Researcher: The target is a subfamily IIA HAD-superfamily hydrolase from Rhodospirillales.

Target sequence: MLYTPFQTAWNIYLEAHPRMPAFPPPMTPERVSGLLEVVDRGGVDLVLFDSYGVLHVGGDALPEGLAAFKGLRERGVPLCVVTNDVTRGPDGVCQGLNAKGYDIEPEEVVSGRSLLPAIMDARPAGTWGVLATHDEDIAARFADCVPMGRERAPTASDLDAVDGFLFVDNNYWTETTAALLDASLTIKPRPMVVCNPDVACPYGERISAEPGFYAHTLAARGLTDVTFLGKPFRGVYDLVGQRFPAVRRERMLMVGDSPHTDVLGGRGAGMRVMLVEYGFLRGQDTLARCREAGLLPNFIAATP

Starting minibinder: MYKMYIIDGDDIKPLPSAELKEDMIYVLLYYIRNYPGAKNPGVIVRIEVDGKTYEYIAIELLERLEKYLLK

Backbone model:
């Protein structure tokens, strides 16, 4: 696990604008007590939850997340989880949430992993290296892919031998992993598919440097052409629409903790967004950070 | 095994070790390029391998690595 200071990650997000979806227009957020206040006003037919920083942090459920989730279920409002956690597929994410006390079904989990078959089918030709914790399993799913992750750690020569990278997760990364990939792409730029666009994630008292941390930095230097999956990019929201075809976008509410993933993605998809203060922006002036980024939610709450 | 360090006055930064020469070269390329004071001729790279120690001026080593690798 590699870590970053918050401000380093925040600056990468601010500088990532050329690679992000179009920003929604400015607005004035409303402060609310939580999710159930908004739901009880009516006009919400589907709730989308982020997982990390909203429902849990690491292995621990957040009590306020559990309460909001249970309250929503009691009201009979449909829900799903839209997560950039892609180390495992939706079934594995569902299992992890169930172990934390969230009574969720696999069909209620949406991630960039569901987009991989179509994206990999359309990728540039050649041999692709799979950077993943479960690299052997993932590489076996696609033609002309080789494992280059936790299970089959690559040498410099191995990295140089492929024509592109499928970057799923970096949970297994050491500083060596980062150095070898950067050097290989510095010598020869190649395309990359990135399944987790997060720059950073809360991890205990620290902040993890996620695949987006490296992908945006490499792309800014012209070292890779990146196709991003996950929030804030369009594909995962299109999947939500396909699963809930009777629900109009303006009647969907995204509950998240990050301006550059949840606010940007949710509002960009035509949804309303509640930003919770106790997640990624914990310890920050949430409204000031949103104004600085130009990414303002419909609602702000301390907890969901 | 290659053990590598950036030495900047009294500050000694150990770099990740490498078993293979090519991996060592890539680790050096990355860490020297990203070291904030690398252009200062007082910044040294130390390499230890097979009981021997080699020292290079960091910016000169970087220029040689870039010329060799980035043709």
């Amino acid at each position: 696990m590699l870590y970053t200071p918050f401000q380093t990650a925040w600056n990468i997000y601010l500088e990532a604008h050329p690679r992000m979806p179009a920003f929604p227009p400015p607005m004035t957020p409303e402060r609310v007590s939580g999710l159930l206040e908004v739901v009880d006003r009516g006009g919400v037919d589907l709730v989308l939850f982020d997982s990390y920083g909203v429902l849990h942090v690491g292995g621990d459920a957040l009590p306020e997340g559990l309460a909001a989730f249970k309250g929503l279920r009691e009201r009979g409002v449909p829900l799903c989880v839209v997560t950039n956690d892609v180390t495992r597929g939706p079934d594995g994410v569902c299992q992890g949430l169930n172990a934390k006390g969230y009574d969720i079904e696999p069909e209620e989990v949406v991630s960039g992993r569901s987009l991989l078959p179509a994206i990999m089918d359309a990728r540039p030709a050649g041999t692709w290296g799979v950077l993943a914790t479960h690299d052997e399993d993932i590489a076996a799913r696609f033609a002309d892919c080789v494992p280059m992750g936790r299970e089959r750690a690559p040498t410099a020569s191995d990295l140089d031998a492929v024509d592109g990278f499928l970057f799923v997760d970096n949970n297994y990364w050491t500083e060596t992993t980062a150095a070898l990939l950067d050097a290989s792409l510095t010598i020869k730029p190649r395309p990359m598919v990135v399944c987790n666009p997060d720059v950073a994630c809360p991890y205990g008292e620290r902040i993890s440097a996620e695949p987006g941390f490296y992908a945006h930095t490499l792309a800014a230097r012209g070292l890779t052409d990146v196709t991003f999956l996950g929030k804030p990019f369009r594909g995962v929201y299109d999947l939500v629409g396909q699963r809930f075809p009777a629900v109009r976008r303006e009647r969907m509410l995204m509950v998240g903790d990050s301006p550059h993933t949840d606010v940007l993605g949710g509002r960009g998809a035509g949804m309303r967004v509640m930003l919770v203060e106790y997640g990624f922006l914990r310890g920050q002036d949430t409204l000031a950070r949103c104004r600085e980024a130009g990414l303002l939610p419909n609602f702000i709450a301390a907890t969901p | 095994m290659y053990k590598m360090y950036i030495i900047d006055g009294d500050d000694i930064k150990p770099l990740p070790s490498a078993e293979l020469k090519e991996d060592m070269i890539y680790v050096l390329l990355y860490y020297i390029r990203n070291y904030p004071g690398a252009k200062n001729p007082g910044v040294i790279v130390r390499i230890e391998v097979d009981g021997k120690t080699y020292e290079y001026i960091a910016i000169e080593l970087l220029e040689r690595l870039e010329k060799y690798l980035l043709k």

Modeller: Every structure and binding outcome here is computed, and none is measured.

Researcher: What happens to binding in the binder's D23L mutant?

Modeller: It likely drops sharply. On the binder's first helix, D23 rests against target T155 and L180 and hydrogen-bonds to the backbone of A156. With leucine, no reliable bound arrangement emerges. Leucine is similar in size, but its side chain cannot accept a hydrogen bond, which may explain the loss.

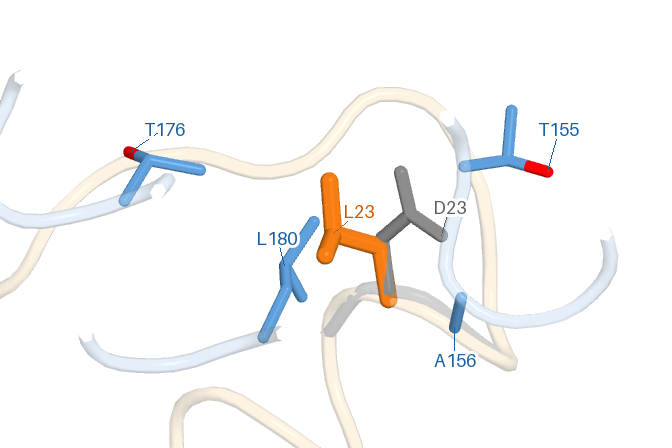
D23L overlaid on the earlier pose, with the old side chain gray, the new one orange, and target T155, A156, T176 and L180 blue. Only one of the repeated predictions is pictured each time, with dashes for its possible hydrogen bonds; a bond that most other predictions lack is treated as absent in the text.

Researcher: How does E22I change affinity for the target?

Modeller: It probably lowers it. Binder E22 only grazes target A156 and S157, while isoleucine settles against A156. That closer contact doesn't explain the decline.

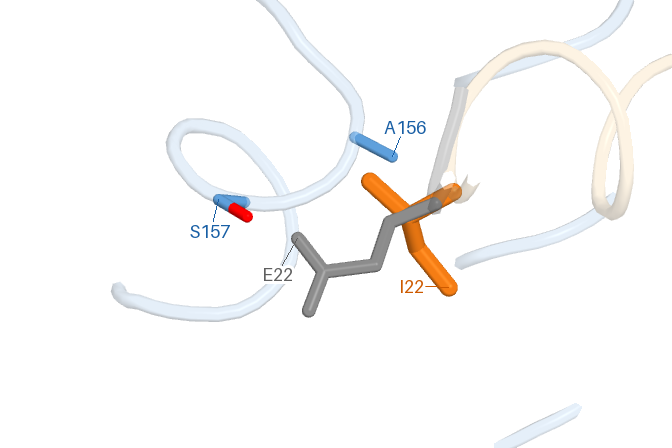
E22I beside target A156 and S157.

Researcher: Is P16Q/D23E/L69P a good or bad idea for binding?

Modeller: A bad one: predicted binding falls steeply. Binder P16 originally meets target E175 and T176, and binder L69 meets target I187, but the mutant has no dependable placement. Glutamate may be too long for D23's hydrogen bond, and proline may disrupt the second helix, though these effects can't be separated.

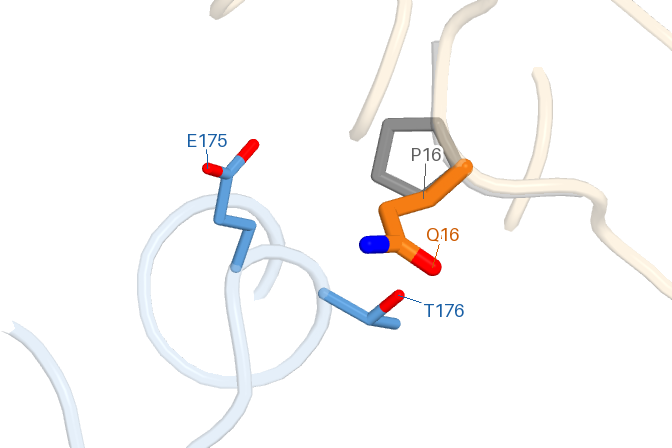
P16Q overlaid on the earlier pose, near target E175 and T176.

Researcher: Does binding survive E22D/Y31R/L70F intact?

Modeller: No, it is predicted to weaken greatly. Binder Y31 hydrogen-bonds to target E175 and touches A179, whereas arginine finds no lasting partner. The binder shifts, and its P16 leaves target T176. Binder D22 still brushes target A156, and F70 keeps leucine's contacts with target T186 and I187. That makes Y31R a suspect, though it isn't tested alone.

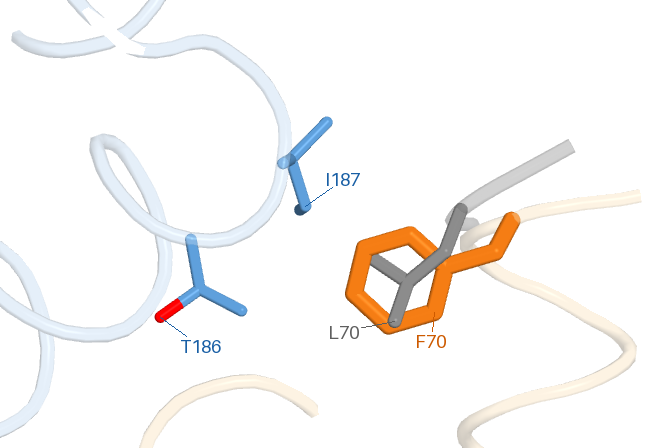
L70F beside target T186 and I187.

Researcher: Is Y30F/K39E/L70F harmful or helpful?

Modeller: Very harmful, the prediction suggests. Binder Y30 lies against target A179 and D182, and binder L70 against target T186 and I187, while K39 has no stable contact. The mutant can't be placed reliably, leaving the cause unclear.

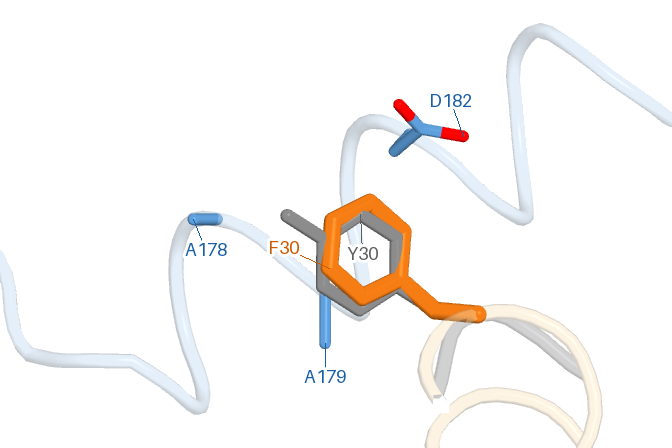
Y30F overlaid on the earlier pose, near target A178, A179 and D182.

Researcher: Does L20D/V27A/R33D help or hurt?

Modeller: It hurts predicted binding badly. Beforehand, binder L20 touches target T155, V27 skims target A179 and L180, and R33 sits near the target's similarly positive R221. Reversing that charge looks attractive, yet no convincing complex forms. Losing nonpolar bulk at binder positions 20 and 27 might outweigh any benefit.

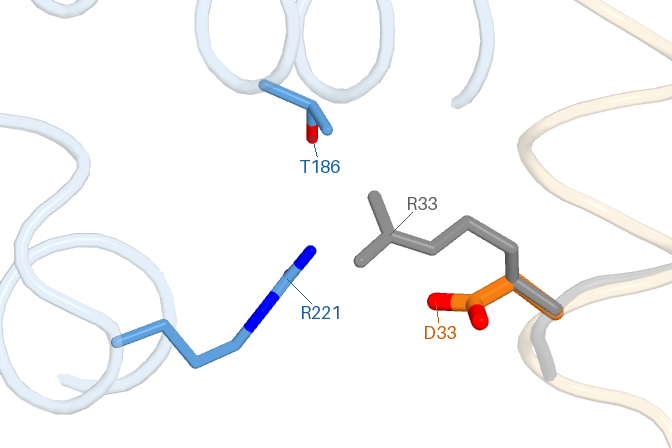
R33D overlaid on the earlier pose, near target T186 and R221.

Researcher: What happens to binding with D23K?

Modeller: It likely goes far down, and the binder's placement becomes uncertain. Lysine is long and positive and cannot accept a hydrogen bond from the backbone of target A156, so it plausibly shares leucine's problem.

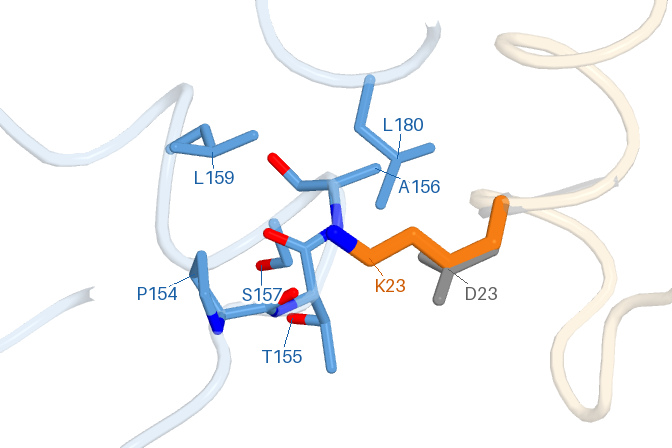
D23K overlaid on the earlier pose, with target residues including T155, A156 and L180.

Researcher: How does Y31F change affinity?

Modeller: It probably raises it, and this becomes the working design. Removing the hydroxyl gives up the hydrogen bond to target E175, and the ring now leans on E175 instead of A179. That bond may have been worth little, since both partners must shed water to form it.

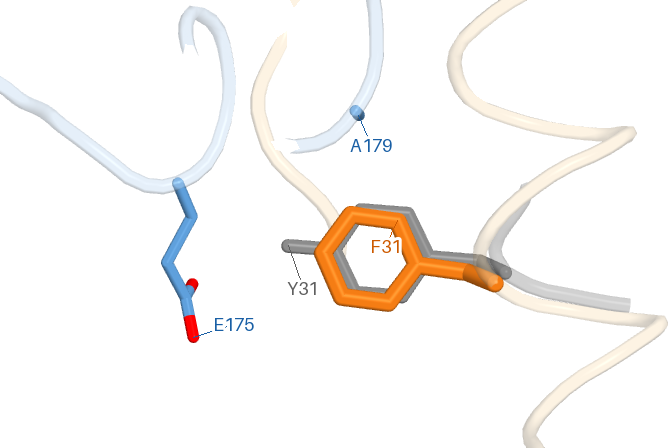
Y31F beside target E175 and A179.

Researcher: K21R/E22K/Y30F: good idea or bad?

Modeller: Good: predicted affinity rises, and all three join Y31F in the working design. Binder E22 rests on target A156; lysine keeps that contact, reaches target S157 and forms a salt bridge with D160. Replacing a negative charge with a positive one near that aspartate plausibly helps, though its share isn't isolated. Binder position 21 still has no regular partner, F30 retains tyrosine's contacts with target A179 and D182, and binder F31 gains target A179.

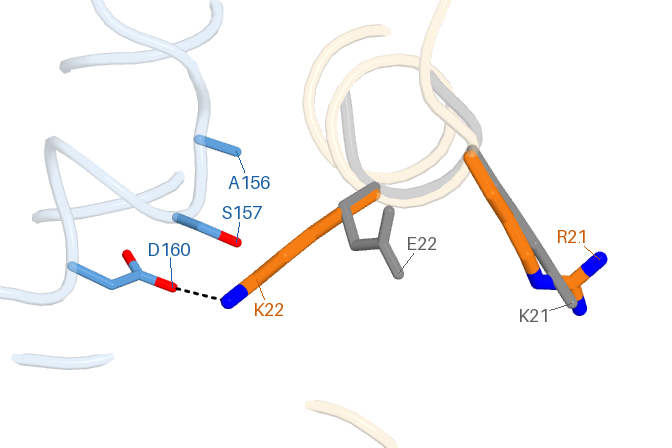
E22K and K21R, with target A156, S157 and D160.

Researcher: Does binding come through K3Y/A18V/R64K intact?

Modeller: Yes, and it is predicted to improve, so the working design takes all three. In a binder loop, V18 just reaches target T176, where alanine had no consistent contact. Binder positions 3, on the first strand, and 64, on the second helix, engage the target neither before nor after. The contacts hardly explain this gain.

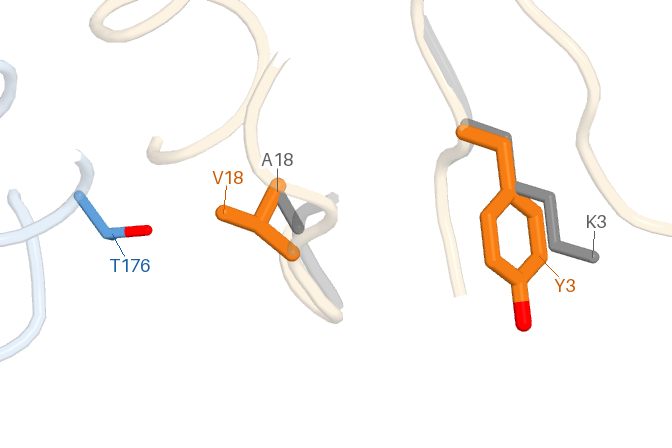
A18V and K3Y, with target T176.

Researcher: Is D23I harmful or helpful?

Modeller: Strongly harmful, by prediction. D23 still holds the backbone of target A156 in the working design, and with isoleucine no trustworthy pose remains. A nonpolar side chain near target T155 and L180 apparently can't replace that hydrogen bond.

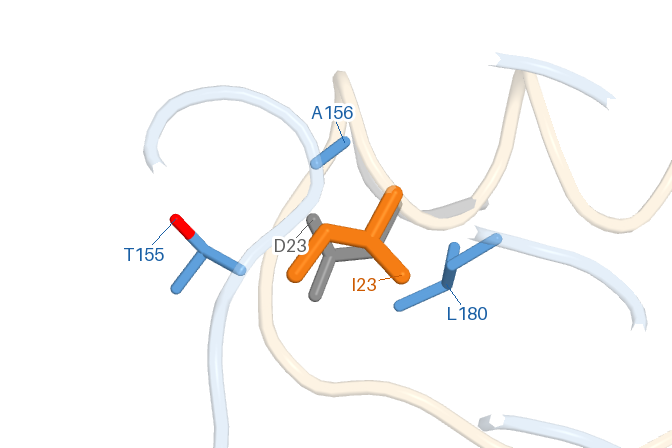
D23I overlaid on the earlier pose, near target T155, A156 and L180.

Researcher: Does L20E/F31Y/I32L help or hurt?

Modeller: Neither: modelled binding is about the same, so the working design stands. Binder E20 loses leucine's contact with target T155, Y31 trades packing against target E175 and A179 for a hydrogen bond to E175, and binder position 32 stays unengaged. Since Y31F helped alone, something may offset its reversal here, but the contacts don't show what.

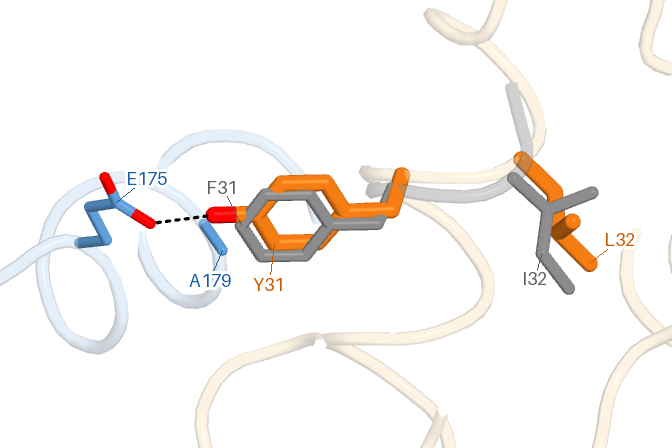
F31Y and I32L, with target E175 and A179.

Researcher: What happens to binding in the K22S/D23S/L69M mutant?

Modeller: It likely falls a long way, with no clear bound pose. Binder S22 cannot keep lysine's salt bridge to target D160, and S23 may be too short to reach the backbone of target A156. L69M also alters a residue lying against target I187, so no one substitution can be blamed.

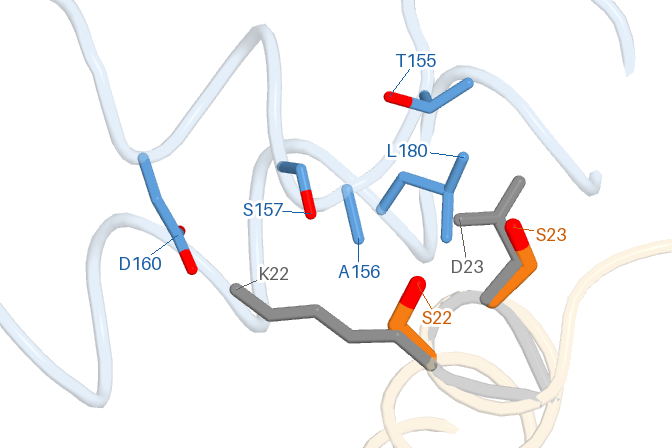
K22S and D23S overlaid on the earlier pose, near target T155, A156, S157, D160 and L180.

Researcher: How does Y26L/F31Y/L70Q change affinity?

Modeller: It probably lowers it greatly, and the mutant has no settled placement. Binder Y26 spans target A156, D160, L180, A183, S184 and I187, hydrogen-bonding to D160. Leucine lacks both its broad ring and its hydroxyl, which is a plausible cause. However, Q70 also puts a polar group where leucine met target T186 and I187, and F31Y undoes an earlier gain.

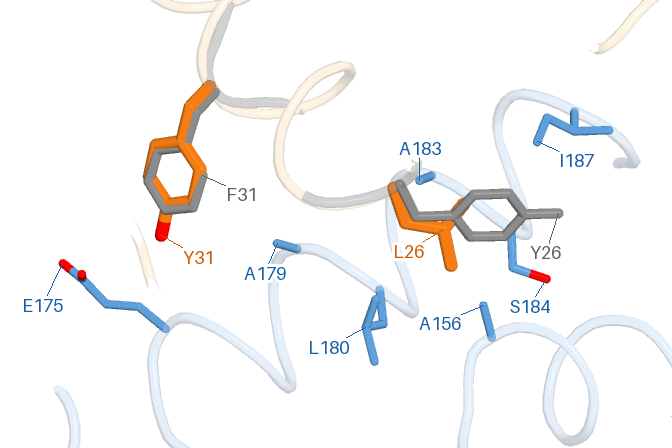
Y26L and F31Y overlaid on the earlier pose, with target residues including A156, E175, L180 and I187.

Researcher: Is F30A/F31W/L69M a good or bad idea?

Modeller: Bad: expected binding drops heavily. Binder A30 still touches target A179 and D182, and M69 still meets target I187, but W31 keeps only target E175. Binder N34 gains a hydrogen bond to target D182, while binder L29 and L70 lose target A183 and T186, respectively. Removing one ring and enlarging its neighbour may disturb how the helix sits.

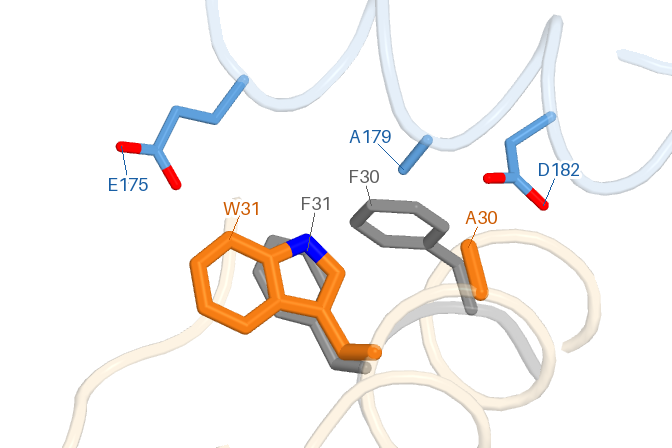
F30A and F31W beside target E175, A179 and D182.

Researcher: Does binding survive S17Q intact?

Modeller: Yes, it is predicted to stay about level, and the working design keeps S17. That loop serine only skims target T176, and glutamine makes no persistent contact, so the touch seems dispensable.

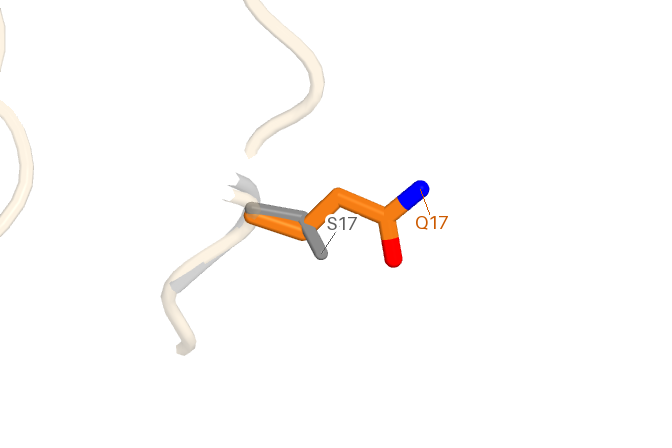
S17Q, with no target residue close enough to be drawn.

Researcher: Which design is best overall?

Modeller: The one carrying K3Y/A18V/K21R/E22K/Y30F/Y31F/R64K, which is predicted to bind far better than the start.

Its sequence: MYYMYIIDGDDIKPLPSVELRKDMIYVLLFFIRNYPGAKNPGVIVRIEVDGKTYEYIAIELLEKLEKYLLK

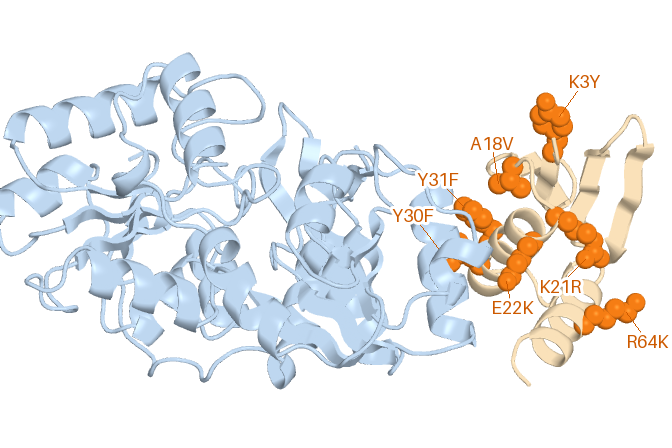
The final complex, with the target pale blue, the binder pale orange and side chains that differ from the start as orange spheres.

Researcher: What does this target want from a binder?

Modeller: The predictions favor a helix laid across a mostly helical patch, around target T155 to D160 and E175 to I187. The clearest preference is aspartate at binder position 23, hydrogen-bonded to the backbone of target A156. Binder Y26 supplies a broad ring and a hydroxyl for target D160, and binder K22 a positive charge for the same residue, though the support for both comes from combined substitutions.

Phenylalanine is favored at binder position 31, against target E175 and A179, and fits at position 30, against target A179 and D182. Nonpolar binder residues P16, L20, L29, L69 and L70 complete the packing.

The predictions argue against leucine, isoleucine or lysine at binder position 23, and isoleucine at 22. Less directly, they discourage other replacements of D23, removing the rings at 26 or 30, and putting arginine or tryptophan at 31.